# Tuning a minibinder against a DsbA family protein

The target is a DsbA family protein from Alteromonadales, or possibly one domain of it: MVTVHYFFDPMCGWCYGATPLAEILQVAPNINLVLHAGGMIHRREMDDDFRTMAQGFDKKIALQTGQLFSKEYRDRLSSNKTIILDSYITAQAVSVMEQLCGRGFDMLKAIQKAHYQLAIDVSDQRILTSIADQLGISQSEWLNLMRLKGVHIVDDIQQSQQLMKQWGVSGFPTFIIEKEGSLAILSHENYYQAHNQFKALINQL

The starting minibinder has 83 residues: MEEVEVKVRVNEAIFRFLSSMFGKNGSEIIKRDDNRYEFRFSFENENGEKIRLDFEYDEDLDFDEEENDRVLDYIFKIIRDLL

Modelled complex:
């Protein structure tokens, strides 16, 4: 059993780009994937300058990874509709789903799909509750743990950031292999459209 | 290559955000003579021009949230104008 540490952010476009590779790690029987939410951005509205920058990088991500940035999402970025990014509430949702049933990665994927494909406001806790319901979690259990986790999410993210600093991790996504007390960077970006080669690499860990 | 010096210091939070936006191969940290760092982002704009942005990185700099947002807004404007 090899541990792979995934430093991620739910609002990070390159993390969405890496999700097919992260899923290969998640389902690999020899891999224990550990999620570390890094708090890329505090809750804020995307203004026109930010949207223009995001559109530019989204095109590069789509080209390199093959991930779908839907017409609905791209139209929303070009509109005057409010868009709020919140790395903390979305990380909180991932953490709660992981705590409840070990499906934090499924929650991450669902948040990314809602944001990048369905053009849905994932900063809205009602939306996060609806996603949790679709994943089989009762509303009352979800809301209770979201409230309790809200007290600690900042500390959890700070712990991830301290670990990033200790391990020389500067941004997201980053995959760190931990095996027999040694750490190594997994250079996943070489495999964005080479999934069979990535599976072969992972099987040999 | 067009070199653009950004005359604003960035803290660790802004550094993590920018590193994540540019991706794995788009950023570089260069240590200076003191406790200061030069933080470089590189990208190619829609016209095929190669752009390099240089920031002064200070890991100990403490911005409140309002100042952090103003610094990000300034950086977004700079990047937009160069795309």

The site combines a hydrophobic patch, including target M40, I41, F50, M53 and F57, with charged residues such as R44, D49 and K59. The binder meets it mainly through two helices, the first carrying F17, S20, M21 and F22, the second D69, D73, F76, I79 and R80. All structures and changes in binding described here are predictions, and none has been measured.

## 1. I29L

What happens when I29L swaps isomers in the binder's second strand? The design is superior to the start by the score and becomes the running best. Neither side chain keeps contact with the target, so the interface does not explain the gain. Leucine may suit the binder's own fold better.

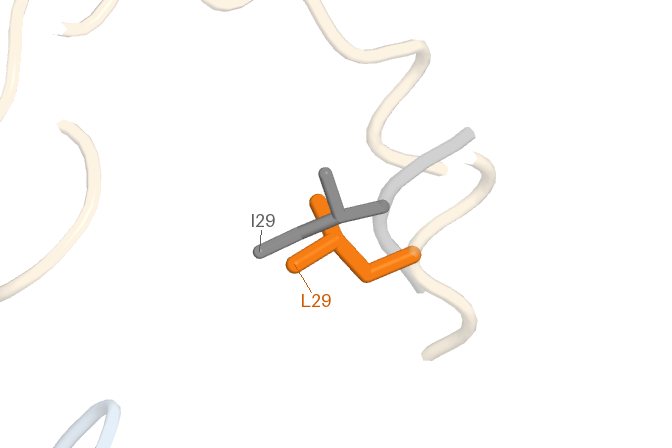
I29L, old side chain gray and new orange, with no target residue (blue in close-ups) near enough to draw. Here and below, any dashes link polar atoms that lie close in one sampled model; some don't hold up in repeat predictions, and the text doesn't count them.

## 2. F22Y + L72F

How does F22Y + L72F fare, with a mutation in each helix? It is far inferior by the score and is dropped. Binder Y22 rests against target F57 as phenylalanine did, while F72 leans on target R44, which leucine only grazed. Burying a hydroxyl or fitting a larger ring could be costly, but the contacts reveal no clear cause.

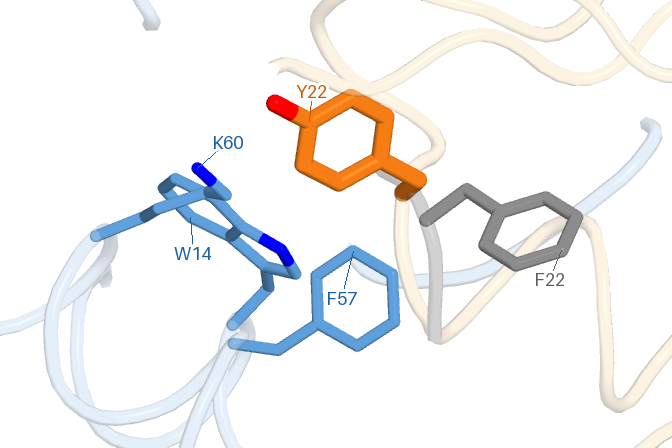
F22Y with target W14, F57 and K60.

## 3. F17V + F63E

What about F17V + F63E, in the first helix and a loop? By the score, the pair is inferior to the running best. Binder F17 spans target M40, I41, F50 and M53, whereas valine reaches only I41. Binder S20 also loses its packing and hydrogen bond with target F172, and binder R16 leaves target M164. Position 63 has no lasting target contact either way, so the missing ring is the likelier cause, though this pair cannot establish that.

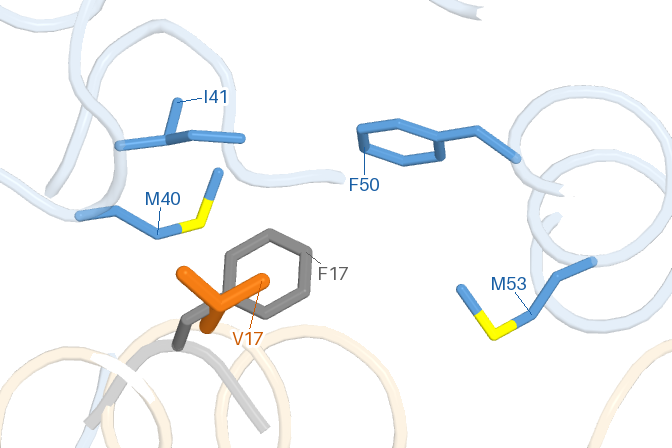
F17V with target M40, I41, F50 and M53.

## 4. I79R

Does the second helix benefit from I79R? The score marks it as far inferior, and isoleucine stays. Both side chains lie against target M53, so the contact survives while its chemistry changes. A charge placed against this hydrophobic surface probably gives up water without finding a compensating partner.

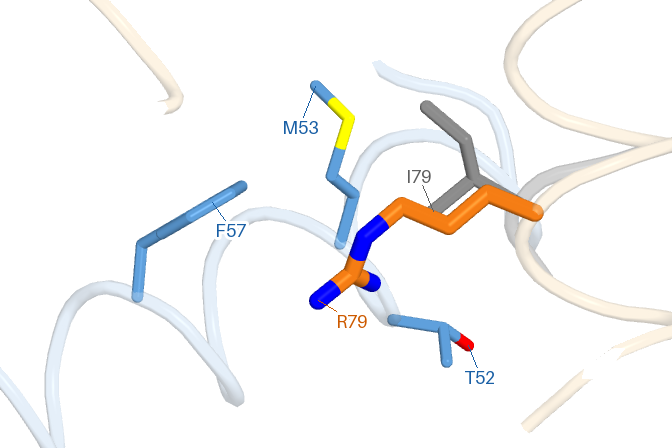
I79R beside target T52, M53 and F57.

## 5. L83M

What does L83M do at the binder's C-terminus? It is about level with the running best by the score and is not adopted. Leucine touches target T52, while methionine lies against target M53 and G56. One modest packing arrangement seems to replace another of similar worth.

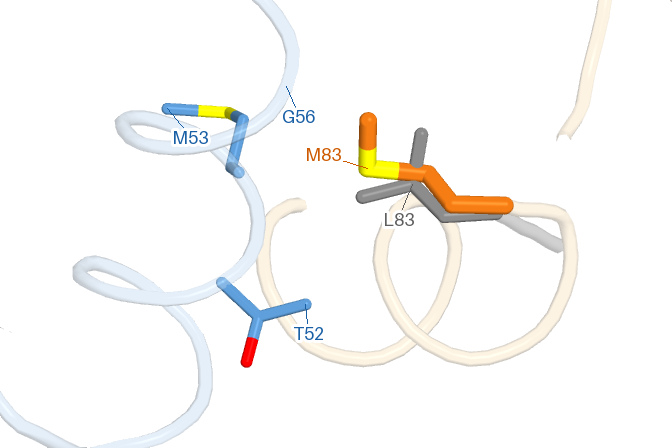
L83M near target T52, M53 and G56.

## 6. E65Q + R80K

How does the second helix take E65Q + R80K? This design is superior by the score, and both mutations join I29L in the running best. Binder Q65 settles against target H42, which glutamate only brushed. K80 preserves arginine's salt bridge to target D49 and its packing against target D49 and T52. Elsewhere, binder F22 gains a backbone hydrogen bond to target W14. The new contacts plausibly help, but neither mutation can be credited alone.

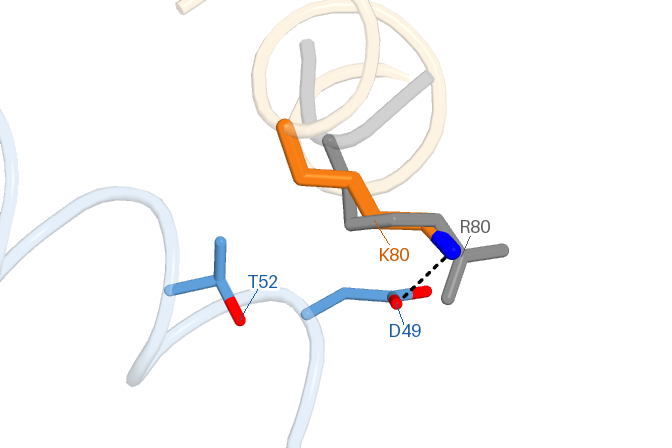
R80K with target D49 and T52.

## 7. F15I + Q65M

Where does F15I + Q65M leave the design? It comes out inferior by the score. In the first helix, I15 only skims target S170, where phenylalanine made fuller contact. In the second, M65 still meets target H42. Binder F43 replaces F41 against target F57, and binder F22 loses its backbone bond to target W14. Either the smaller side chain or the loss of a polar amide could be responsible.

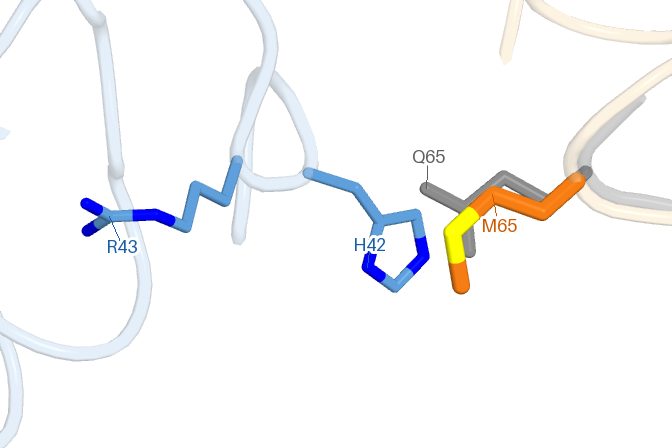
Q65M beside target H42 and R43.

## 8. V10I + F17V

What follows from V10I + F17V, enlarging a loop residue and shrinking a helical one? The result is inferior by the score. Position 10 makes no stable target contact before or after. Binder V17 again holds only target I41, and the links from binder S20 to target F172 and binder R16 to target M164 disappear. Gains elsewhere, including binder M21 against target F50 and binder K77 against target D49, apparently fail to compensate.

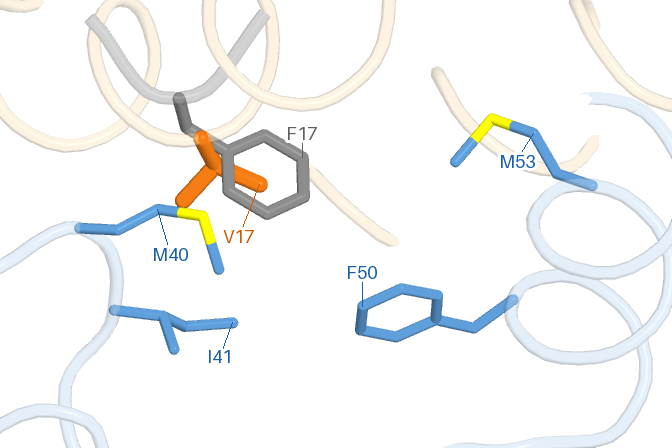
F17V among target M40, I41, F50 and M53.

## 9. M21Y

Does M21Y, adding a ring to the first helix, suit the patch? It is inferior by the score, so methionine remains. Tyrosine keeps the backbone bond to target W14 and the contact with target M53, and also reaches target F57. However, binder F41 loses that same F57, binder F22 loses its bond to W14, and binder L83 shifts from target M53 to T52. The rigid ring may displace neighbors that flexible methionine accommodates.

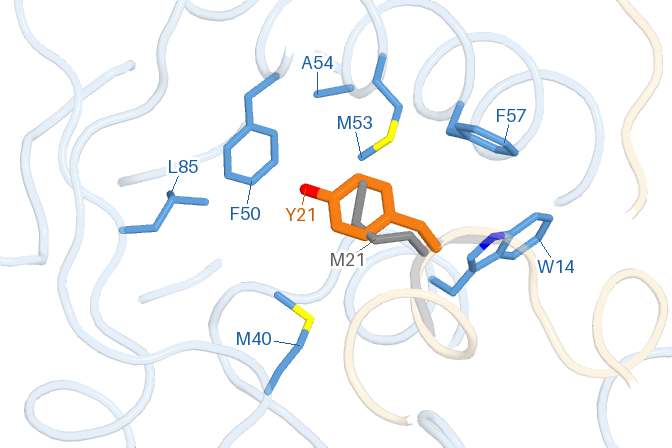
M21Y with nearby target residues, including W14, M53 and F57.

## 10. E12P + M21Y

And E12P + M21Y, both in the first helix? The score finds this combination inferior to the running best. Proline gives up glutamate's faint contact with target K165. Y21 now spreads across target M40, F50, M53 and A54, and binder K24 trades packing for a salt bridge with target E189. Yet binder F22 again loses its bond to target W14, suggesting that broader packing comes at the expense of backbone fit.

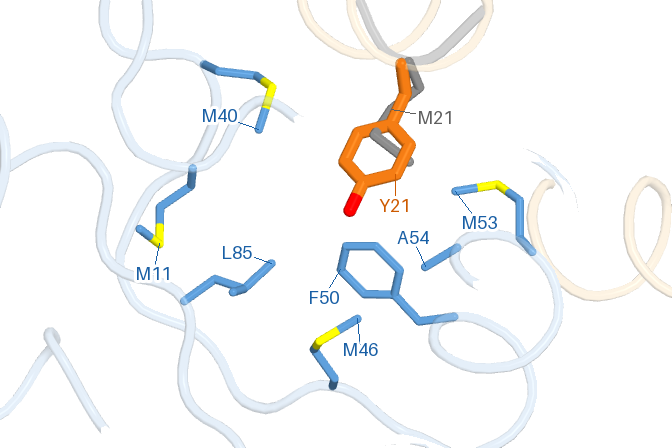
M21Y amid target residues including M40, F50, M53 and A54.

## 11. F17D + F76D

What if F17D + F76D puts an aspartate in each helix? By the score the design is far inferior, and its placement on the target can no longer be predicted reliably. Both phenylalanines covered target F50 and M53, with F76 also touching target D49. Small charged groups are poor substitutes on an oily surface, and D49 might repel binder D76, although the two effects cannot be separated.

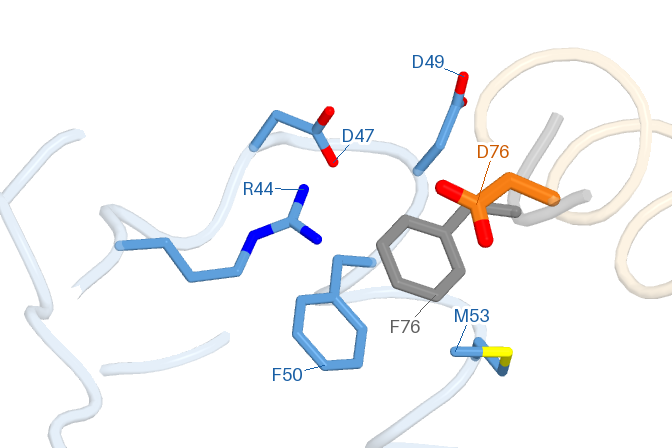
F76D with target R44, D47, D49, F50 and M53.

## 12. M21Y + N25E

How does M21Y + N25E compare, with an acid in the loop after the first helix? It proves inferior by the score. Binder N25 lightly touched target Q64, while glutamate finds no regular partner. Y21 contacts target F50, M53, A54 and F57, but binder F22 loses its bond to target W14, and binder K24 and L83 stop packing against target E189 and M53, respectively. Tyrosine again appears to unsettle its surroundings.

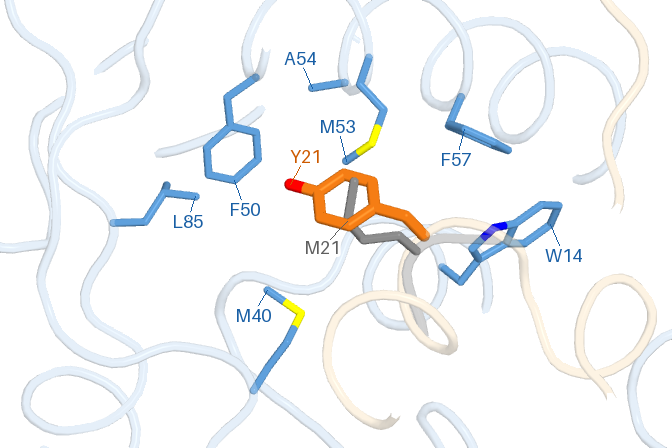
M21Y near target residues including F50, M53, A54 and F57.

## 13. M21Y + K24P

What comes of M21Y + K24P, which puts proline in that loop? The design ranks as inferior by the score. Lysine lay along target E189, whereas proline only grazes it and target P173. Y21 meets target F50, M53 and A54, and the bond from binder F22 to target W14 is absent. Both mutations may contribute.

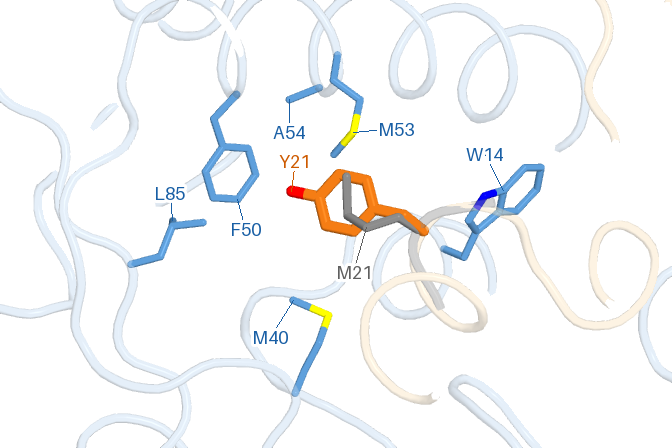
M21Y beside target residues including W14, F50, M53 and A54.

## 14. F17V

What does F17V do alone? It is inferior by the score, showing that this mutation needs no companion to set the design back. Valine keeps target I41 but loses M40, F50 and M53, while binder S20 and R16 again release target F172 and M164, respectively. Binder M21 picks up target F50, apparently an incomplete replacement. The phenylalanine ring probably both fills the patch and seats the helix.

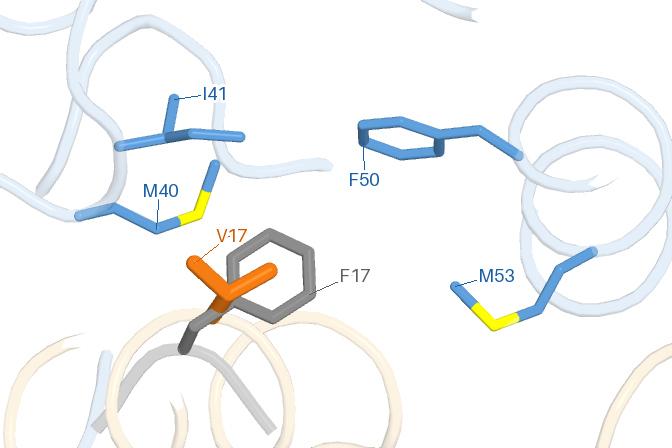
F17V shown with target M40, I41, F50 and M53.

## 15. M21Y + N47D

Where does M21Y + N47D stand? The score places it as inferior, leaving the running best unchanged. Binder loop position 47 has no persistent target contact in either form. Y21 reaches target F50, M53, A54 and F57, and binder K24 forms a salt bridge with target E189. As in every M21Y design, binder F22 loses its backbone bond to target W14, a plausible shared cost.

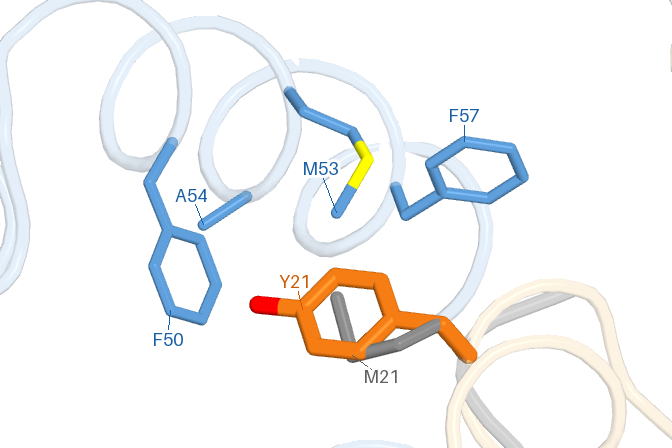
M21Y with target F50, M53, A54 and F57.

## What the target wants

The best design overall is design 6, carrying I29L + E65Q + R80K and far superior to the start by the score: MEEVEVKVRVNEAIFRFLSSMFGKNGSELIKRDDNRYEFRFSFENENGEKIRLDFEYDEDLDFDQEENDRVLDYIFKIIKDLL

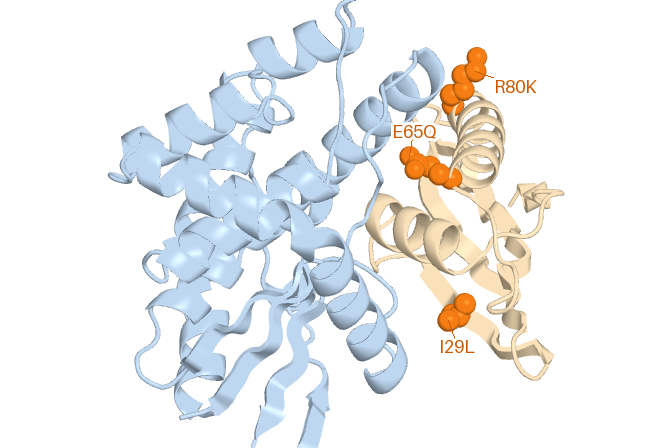
The whole final complex, target pale blue and binder pale orange, with side chains that differ from the start as orange spheres.

The predictions favor a hydrophobic center, with binder F17 and F76 over target F50 and M53, flexible M21 and nonpolar I79 against M53, and binder F22 and F41 against target F57. Hydrogen bonds accompany this packing, from the small binder S20 to the backbone of target F172, and from the binder backbone at 21 and 22 to target W14.

Around that center, the favored design offers matching polar groups. Binder D69 and D73 pair with target R44, binder E46 with target K59, and binder K80 with target D49, while neutral binder Q65 rests on target H42. Away from the interface, leucine is preferred to isoleucine at binder position 29.

The predictions discourage valine at binder position 17, tyrosine at 21 and arginine at 79, as well as the pairs F22Y + L72F, F15I + Q65M and F17D + F76D. They favor keeping charge off the hydrophobic patch and filling it with side chains that leave neighboring hydrogen bonds intact.